Interviewer: How does the starting design, an antibody Fv, sit on its target, a DUF7674 domain-containing protein from Brevibacillus?

Target: MIQKHEVIDLFLSACPSYKERWLHFVSETYDDSEEHLPYIDISDFAQHVDELYQQQKLTEFPMIFEVLEMLHINGDDYVKELATIGFLESLLGCEISSSIECFLMPISLKWWISLNKFMSGESRYVGEDQ

Starting design: VH: QVQLQESGPGLVKPSETLSLTCTVSGFPASRYKVHWVRQAPGKGLEWLGVIRPYNLITYNTPFTSRLTISVDTSKNQFSLKLSSVTAADTAVYYCARLITGEEYHWGQGTLVTVSS VL: EIVLTQSPDFQSVTPKEKVTITCRASQSVSNYLHWYQQKPDQSPKLLIKHASTLESGIPSRFSGSGSGTDFTLTINSLEAEDAATYYCQQSQSSPRTFGQGTKLEIK

Predicted complex (target, then binder):
Amino acid sequence: MIQKHEVIDLFLSACPSYKERWLHFVSETYDDSEEHLPYIDISDFAQHVDELYQQQKLTEFPMIFEVLEMLHINGDDYVKELATIGFLESLLGCEISSSIECFLMPISLKWWISLNKFMSGESRYVGEDQ
Amino acid sequence: QVQLQESGPGLVKPSETLSLTCTVSGFPASRYKVHWVRQAPGKGLEWLGVIRPYNLITYNTPFTSRLTISVDTSKNQFSLKLSSVTAADTAVYYCARLITGEEYHWGQGTLVTVSS
Amino acid sequence: EIVLTQSPDFQSVTPKEKVTITCRASQSVSNYLHWYQQKPDQSPKLLIKHASTLESGIPSRFSGSGSGTDFTLTINSLEAEDAATYYCQQSQSSPRTFGQGTKLEIK
């Protein structure tokens, strides 16, 4: 099972262009001894993905969304929630949101649809139709 | 080049609210942390708080009830408000950014005097 | 909150002498203890980071030692330009805190 401390390293491997932003973000967000906040970390990565989309720099997207699918399939309960409520939810209302279904693999797509049903009021909670 | 410039009222009456701004250039305020530090005349440095990316804010404990730190990313401005001031709040106020490890890049500083 | 207590508060010193300033933390800060120098009407300047690492451009007469709760800044051969106030700061836990300062004057 993929655990929360592994998630950012998986995305860094899939998305080398994030490395410089990640190092800067860590230095500005955490003191040397502070424990990371996974929902803040994944939100910063999500913003990078949306910026790549806005710039039409899509070459890393297949590997990024393959990692996301792995988190939904092989993540522990925390990581599965982080993948949906952390990463996907951070992209609601972003430029990429109108096209993100083109990039999502099957399991992640189901969670994106479920998330949007919840946000529109079509369901009472995320995952109701799962 | 990174620049920080504090501005504020110079004089504030007791019991009122001290308001300062720190205008930054050379970096986007949304991605950088800014520390606030003050120094009363002839006294030592007192760390007030920090605002970090994603509005992660920490205040020094004695100030938690009176101090508000914020950012306006559209103006590239950080703000500090200190309520219910007394003469003990007379100080030079600095905004500062960590550049490399533990080195601070300080603003010029602005003196605020609390007096009737 | 971690309280840092410096000693002495003030010292009048002769050029070329060795000066020792101490900083005691109320609880362990590991090596996350830094030393700053502040001259009149100037902003503070980093001398030593992480207890013992000399910042680039700082003269080798400055050194730092210690870990945990007890730290020392040493000036091995004091020069006139070293007349200043010195502060320790910890970054182990939030909030960051400064020591009360040690003022050095030249006799």
């Amino acid at each position: 099972m993929i655990q929360k401390h592994e998630v950012i390293d998986l995305f860094l491997s899939a998305c080398p262009s994030y490395k410089e932003r990640w190092l800067h973000f860590v230095s500005e967000t955490y003191d040397d001894s502070e424990e990371h906040l996974p929902y803040i970390d994944i939100s910063d990565f999500a913003q990078h993905v949306d910026e790549l989309y806005q710039q039409q720099k899509l070459t890393e997207f297949p590997m990024i969304f393959e990692v996301l699918e792995m988190l939904h399939i092989n993540g522990d309960d925390y990581v599965k929630e982080l993948a949906t409520i952390g990463f996907l939810e951070s992209l609601l209302g972003c430029e990429i949101s109108s096209s993100i279904e083109c990039f999502l693999m099957p399991i992640s797509l189901k969670w994106w649809i479920s998330l949007n049903k919840f946000m529109s009021g079509e369901s009472r909670y995320v995952g109701e139709d799962q | 080049q990174v620049q920080l410039q504090e501005s504020g009222p110079g004089l504030v009456k007791p019991s009122e609210t001290l308001s300062l701004t720190c205008t930054v250039s050379g970096f986007p305020a949304s991605r950088y942390k800014v520390h606030w530090v003050r120094q009363a005349p002839g006294k030592g440095l007192e760390w007030l708080g920090v605002i970090r990316p994603y509005n992660l804010i920490t205040y020094n404990t004695p100030f938690t009830s009176r101090l508000t730190i914020s950012v306006d990313t559209s103006k590239n401005q950080f703000s500090l408000k200190l309520s219910s001031v007394t003469a003990a709040d007379t100080a030079v106020y600095y905004c500062a950014r960590l550049i490399t490890g533990e080195e601070y890049h300080w603003g010029q500083g602005t003196l605020v005097t609390v007096s009737s | 909150e971690i309280v840092l207590t410096q000693s002495p508060d003030f010292q009048s010193v002769t050029p070329k002498e060795k000066v020792t300033i101490t900083c005691r933390a109320s609880q362990s800060v590991s090596n996350y203890l830094h030393w700053y120098q502040q001259k009149p009407d100037q902003s503070p300047k980093l001398l030593i980071k992480h207890a013992s690492t000399l910042e680039s451009g700082i003269p080798s007469r400055f050194s730092g030692s210690g870990s945990g709760t007890d730290f020392t800044l040493t000036i091995n051969s004091l020069e006139a330009e070293d007349a200043a106030t010195y502060y320790c700061q910890q970054s182990q836990s939030s909030p960051r805190t400064f020591g009360q300062g040690t003022k050095l004057e030249i006799k």

Designer: The structures are computed, and every outcome reflects a model's assessment of the interface rather than a measurement. Numbering runs sequentially along each chain, and binder residues are marked heavy or light.

In CDR-H2, heavy Tyr54 rests against target Phe25, Ile40, Asp44 and Gln47, while heavy Leu56 meets target Leu37 and Ile40. CDR-H1 lies against target His24 and Glu28, on a helix. An acidic target loop forms salt bridges through Asp31 with heavy Lys33 and light Arg96, and through Glu34 with heavy Arg52.

Interviewer: What happens in the first trial, heavy Arg31Tyr with light Ser30Asp?

Designer: The pair comes out ahead in the prediction and is carried forward. Heavy position 31 keeps its backbone hydrogen bond to target His24, giving up a salt bridge with target Glu51 but escaping the like charge of target Arg21. Elsewhere, heavy Thr100 settles against target Ser27, and heavy Glu102 no longer sits near target Asp32. Light position 30, in CDR-L1, makes no lasting contact either way. Reduced repulsion may explain the gain, though neither edit is isolated.

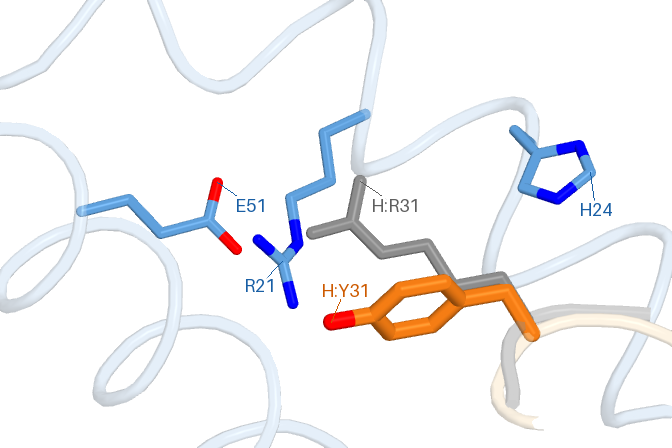
Heavy Arg31Tyr, with the old side chain gray, the new one orange, and target Arg21, His24 and Glu51 blue. Dashes in these pictures mark polar contacts in a single prediction; the text counts only contacts that most of the models share.

Interviewer: And heavy Arg97Leu with light Ser94Arg?

Designer: That variant is predicted to bind far worse. In the best design so far, heavy Arg97 in CDR-H3 forms a salt bridge with target Glu28, and light Ser94 in CDR-L3 hydrogen-bonds to target Asp31. The variant cannot be placed reliably, but leucine lacks the charge for that bridge, and arginine may crowd the loop.

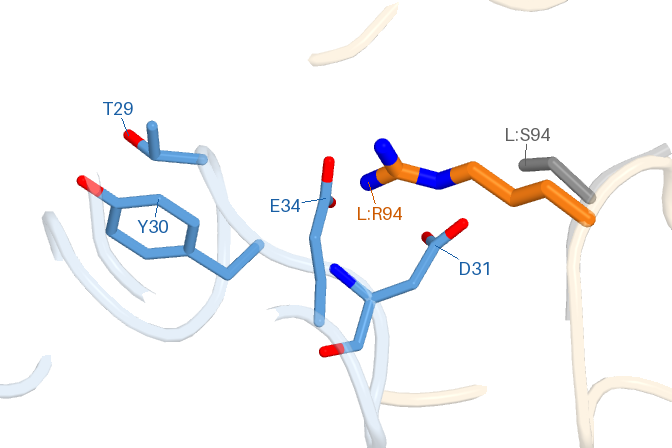
Light Ser94Arg, overlaid on the earlier pose, with target Thr29, Tyr30, Asp31 and Glu34.

Interviewer: What about heavy Pro53Lys with light Ser91Arg?

Designer: They are expected to hurt badly. Heavy Pro53 lies against target Glu28, while light Ser91 only grazes target Asp32. No dependable arrangement emerges with the longer, positive side chains, so opposite charge alone seems insufficient on this acidic surface.

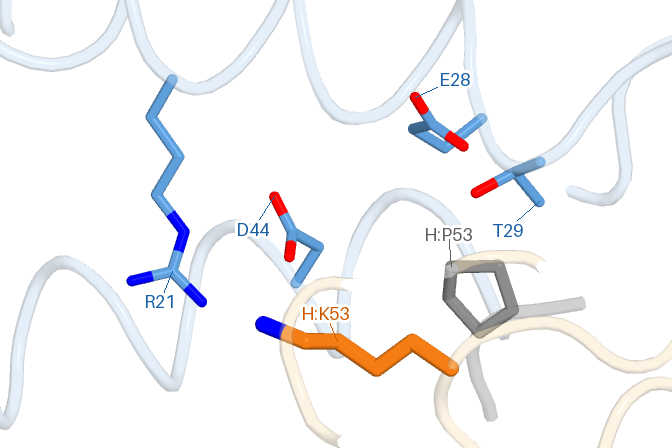
Heavy Pro53Lys, overlaid on the earlier pose, with target Arg21, Glu28, Thr29 and Asp44.

Interviewer: How does heavy Tyr32Ile fare?

Designer: Predicted binding is about level, so tyrosine stays. Its ring touches target His24 and Glu28, whereas isoleucine reaches only the glutamate. Target His24 loses its backbone hydrogen bond with heavy Tyr31 but gains contact with heavy Phe27, which may compensate.

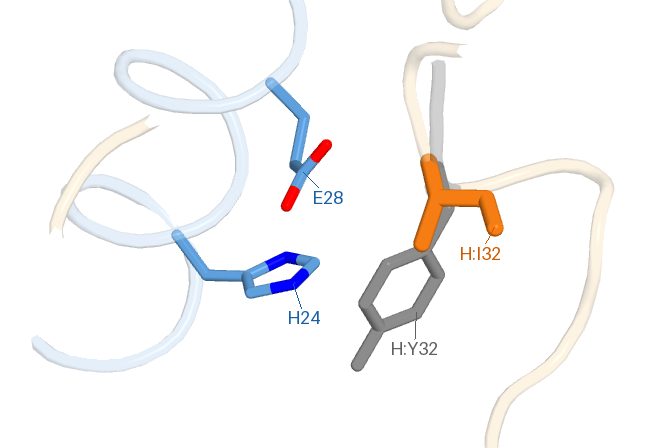
Heavy Tyr32Ile with target His24 and Glu28.

Interviewer: What do heavy Glu103Lys and light Arg96Asn do?

Designer: They come out behind in the prediction. The CDR-H3 edit removes a negative charge near target Glu28, but the lysine finds no steady partner. In CDR-L3, asparagine merely brushes target Asp31, where arginine makes a salt bridge. That loss plausibly outweighs any relief from repulsion.

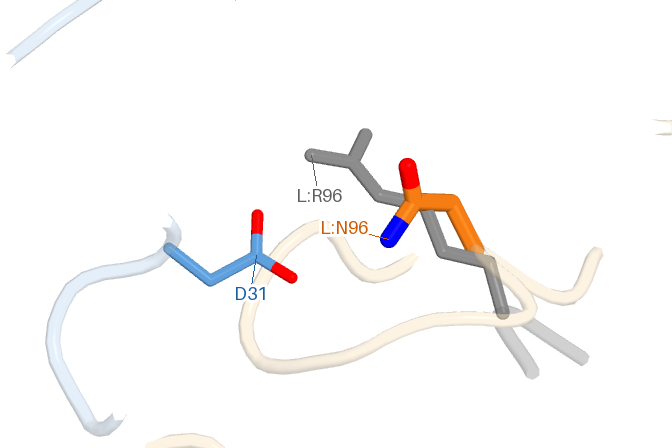
Light Arg96Asn with target Asp31.

Interviewer: And heavy Lys33Ser with heavy Tyr54Arg?

Designer: Together they are expected to reduce affinity sharply, and the binder's placement becomes uncertain. Serine cannot reproduce the lysine's salt bridge with target Asp31. Arginine may be a poor substitute for a ring that covers target Phe25 and Ile40 while hydrogen-bonding to target Asp44.

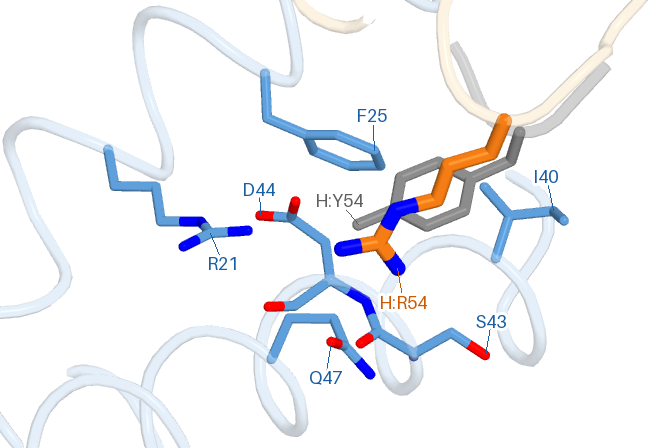
Heavy Tyr54Arg, overlaid on the earlier pose, with target residues including Phe25, Ile40 and Asp44.

Interviewer: What about heavy Arg52Ile alone?

Designer: It falls far behind in the prediction. The arginine lies along target Thr29, hydrogen-bonds to its backbone and pairs with target Glu34. Isoleucine can make neither polar interaction, which may be why the model finds no convincing fit.

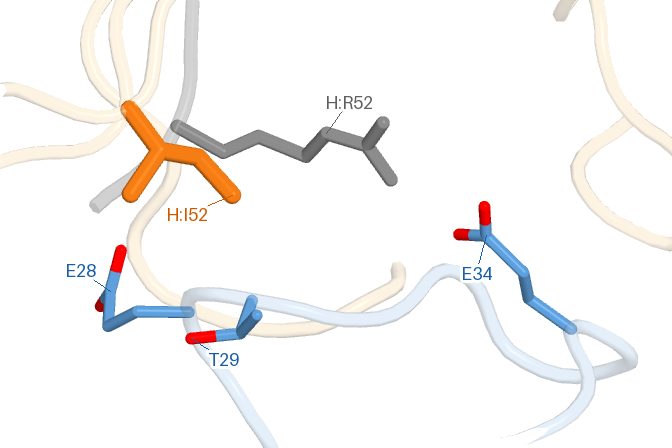
Heavy Arg52Ile, overlaid on the earlier pose, with target Glu28, Thr29 and Glu34.

Interviewer: And heavy Tyr54Asn?

Designer: This single edit is predicted to make binding much worse, with no trustworthy structure of the complex. Asparagine can form hydrogen bonds, but is probably too short and polar to replace the ring against target Phe25, Ile40 and Asp44.

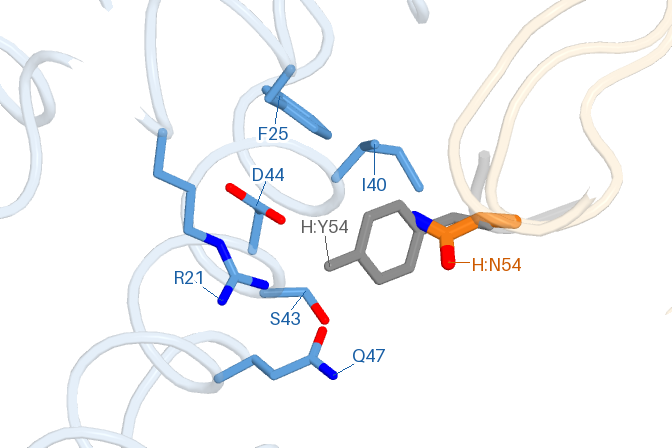
Heavy Tyr54Asn with target residues including Phe25, Ile40 and Asp44.

Interviewer: How about heavy Lys33Tyr with heavy Arg52Lys?

Designer: The combination is expected to hurt greatly, and its contacts are unresolved. Tyrosine removes a positive charge facing target Asp31. Lysine keeps the charge facing target Glu34, but lacks arginine's broad hydrogen-bonding group and may hold target Thr29 less well. Either edit could be responsible.

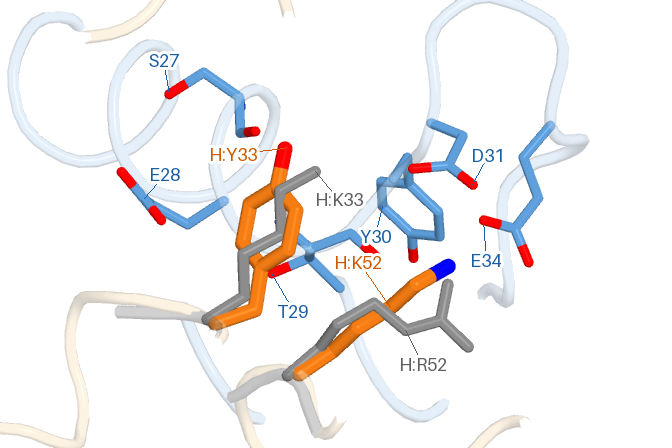
Heavy Lys33Tyr and heavy Arg52Lys, overlaid on the earlier pose, with target residues including Thr29, Asp31 and Glu34.

Interviewer: What happens with heavy Tyr31Asn and light Tyr32Asn?

Designer: They are expected to enhance affinity, and both join the best design so far. Heavy Asn31 retains the backbone hydrogen bond to target His24, which apparently tolerates quite different side chains. In CDR-L1, light Asn32 hydrogen-bonds to target Asp32, where tyrosine simply rests against it. A small amide may suit that carboxylate better, though the credit belongs to the pair. The contact between heavy Thr100 and target Ser27 disappears.

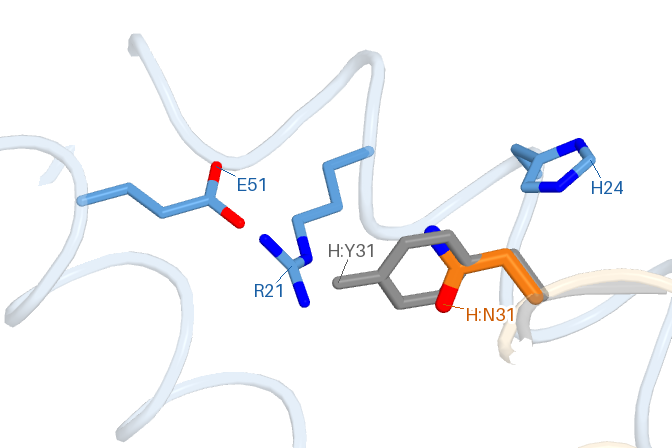
Heavy Tyr31Asn with target Arg21, His24 and Glu51.

Interviewer: And heavy Pro53His with heavy Tyr54Arg?

Designer: The prediction puts them far behind, without a clear binding arrangement. Replacing the proline beside target Glu28 may reshape CDR-H2 just as it loses the ring that meets target Phe25 and Ile40.

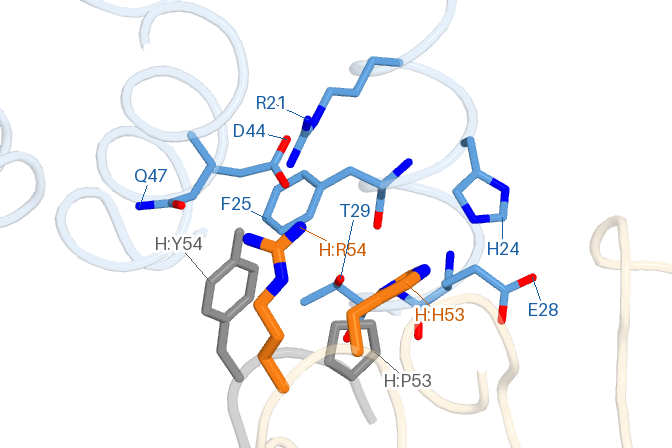
Heavy Pro53His and heavy Tyr54Arg, overlaid on the earlier pose, with target residues including Phe25, Glu28 and Asp44.

Interviewer: What does heavy Glu102Thr do?

Designer: It leaves predicted binding essentially unchanged and is not kept. Neither side chain at this CDR-H3 position consistently touches the target, so there is probably little to gain or lose.

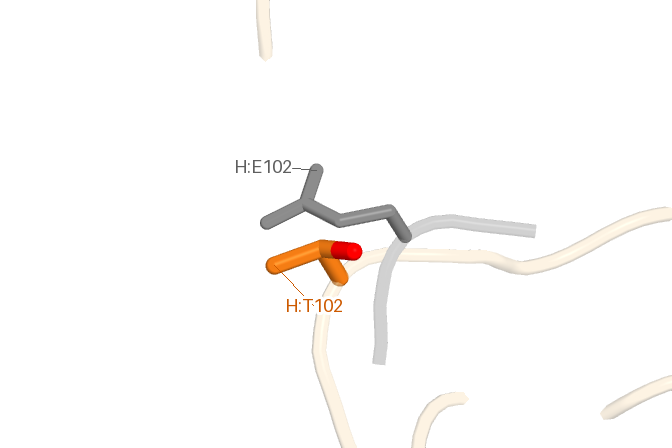
Heavy Glu102Thr, with no target residue near enough to draw.

Interviewer: How about light Ser94Phe?

Designer: This variant is predicted to bind better and becomes the best design so far. Serine's hydrogen bonds to target Asp31 give way to phenylalanine lying against the same residue, while heavy Lys33 stops packing against target Glu28. Broader surface contact may help, but the contacts do not clearly explain why this trade is favorable.

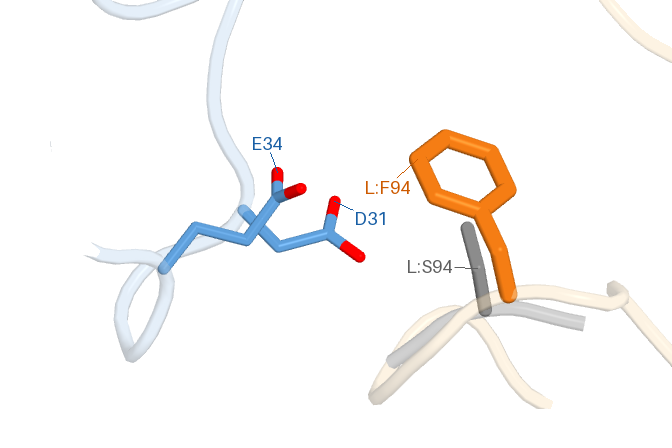
Light Ser94Phe with target Asp31 and Glu34.

Interviewer: And heavy Pro53Lys with light Arg96Ser?

Designer: A large drop in affinity is expected. Heavy Lys53 trades proline's contact with target Glu28 for contact with target Phe25 and a salt bridge to target Asp44, but approaches the positive target Arg21. Light Ser96 loses the bridge to target Asp31. Hydrogen bonds from heavy Tyr54 to target Asp44 and from heavy Asn31 to target His24 also vanish. New contacts, of heavy Lys33 with target Glu28 and Tyr30 and of light Asn32 with target Asp32, apparently cannot compensate.

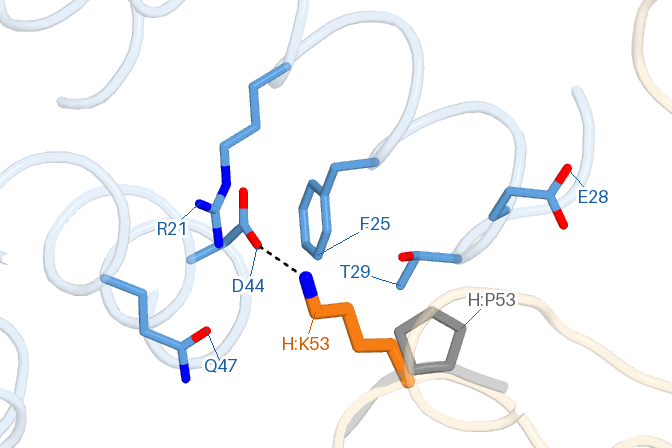
Heavy Pro53Lys with target residues including Arg21, Phe25, Glu28 and Asp44.

Interviewer: What about heavy Pro53Gly with heavy Tyr54Glu?

Designer: They come out well behind in the prediction, a large loss that leaves the docking in doubt. Glycine may loosen the loop beside target Glu28, and glutamate would put a negative charge where tyrosine hydrogen-bonds to target Asp44.

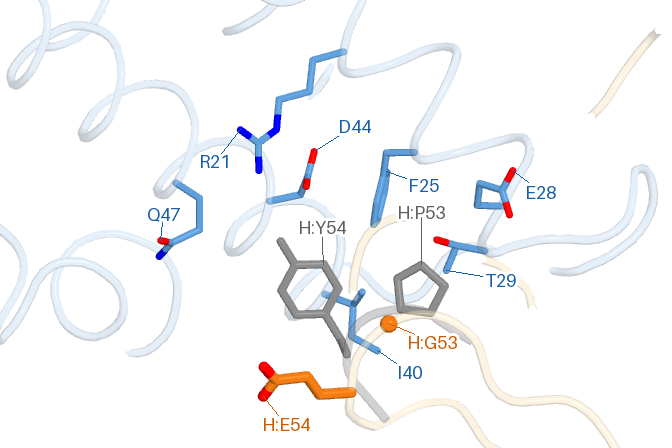
Heavy Pro53Gly and heavy Tyr54Glu, overlaid on the earlier pose, with target residues including Glu28, Ile40 and Asp44.

Interviewer: How do heavy Tyr54Asn and light Arg96Tyr fare?

Designer: Binding is predicted to be far worse, with no settled placement. The heavy edit already does poorly alone in an earlier design, and the light edit also removes a charge that pairs with target Asp31.

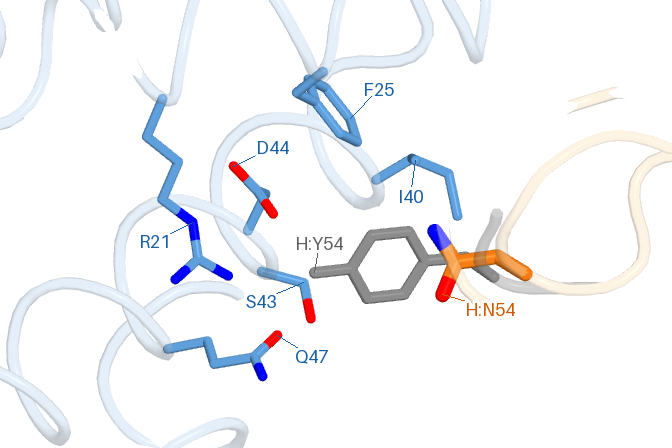
Heavy Tyr54Asn with target residues including Phe25, Ile40 and Asp44.

Interviewer: And heavy Tyr32Ile with heavy Tyr54Glu?

Designer: These are expected to hurt severely, and no reliable contacts can be read. The isoleucine edit, beside target His24 and Glu28, is roughly neutral alone in an earlier design. Suspicion therefore falls on glutamate, which sacrifices aromatic contact and may repel target Asp44.

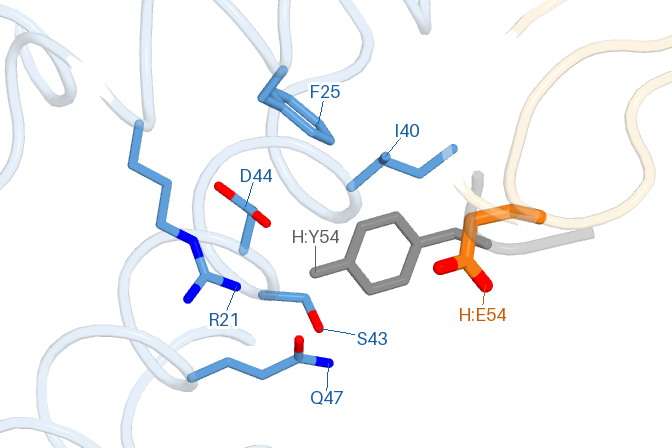
Heavy Tyr54Glu with target residues including Phe25, Ile40 and Asp44.

Interviewer: Which design is best overall?

Designer: The one carrying heavy Arg31Asn, light Ser30Asp, light Tyr32Asn and light Ser94Phe. It is predicted to bind far better than the start, with a confidently modelled interface.

Final design: VH: QVQLQESGPGLVKPSETLSLTCTVSGFPASNYKVHWVRQAPGKGLEWLGVIRPYNLITYNTPFTSRLTISVDTSKNQFSLKLSSVTAADTAVYYCARLITGEEYHWGQGTLVTVSS VL: EIVLTQSPDFQSVTPKEKVTITCRASQSVDNNLHWYQQKPDQSPKLLIKHASTLESGIPSRFSGSGSGTDFTLTINSLEAEDAATYYCQQSQSFPRTFGQGTKLEIK

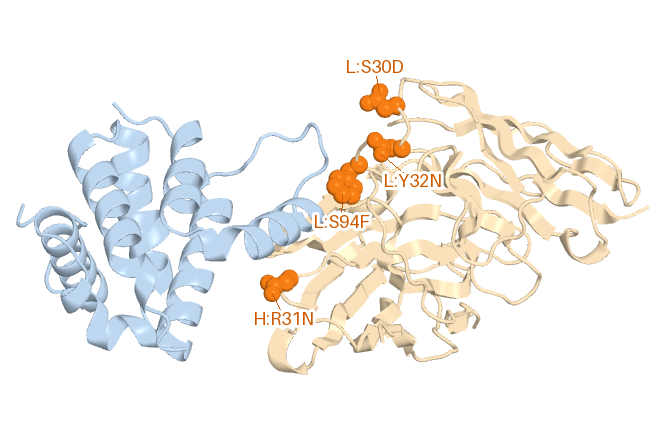
The whole final complex, with the target pale blue, the binder pale orange and side chains that differ from the start as orange spheres.

Interviewer: What does this target want from a binder?

Designer: The predictions favor a hydrogen-bonding aromatic residue, heavy Tyr54, against target Phe25, Ile40 and Asp44, and a long positive one, heavy Arg52, at target Thr29 and Glu34. Single edits support both. Paired edits suggest keeping heavy Lys33, heavy Pro53 and heavy Arg97 around target Glu28, and light Arg96 opposite target Asp31.

Gains appear around that core, with phenylalanine at light position 94 and, together, small amides at heavy position 31 and light position 32. The predictions argue against replacing the CDR-H2 tyrosine with short polar or charged side chains, giving up salt bridges to the acidic loop, or adding positive charge merely because the target is acidic.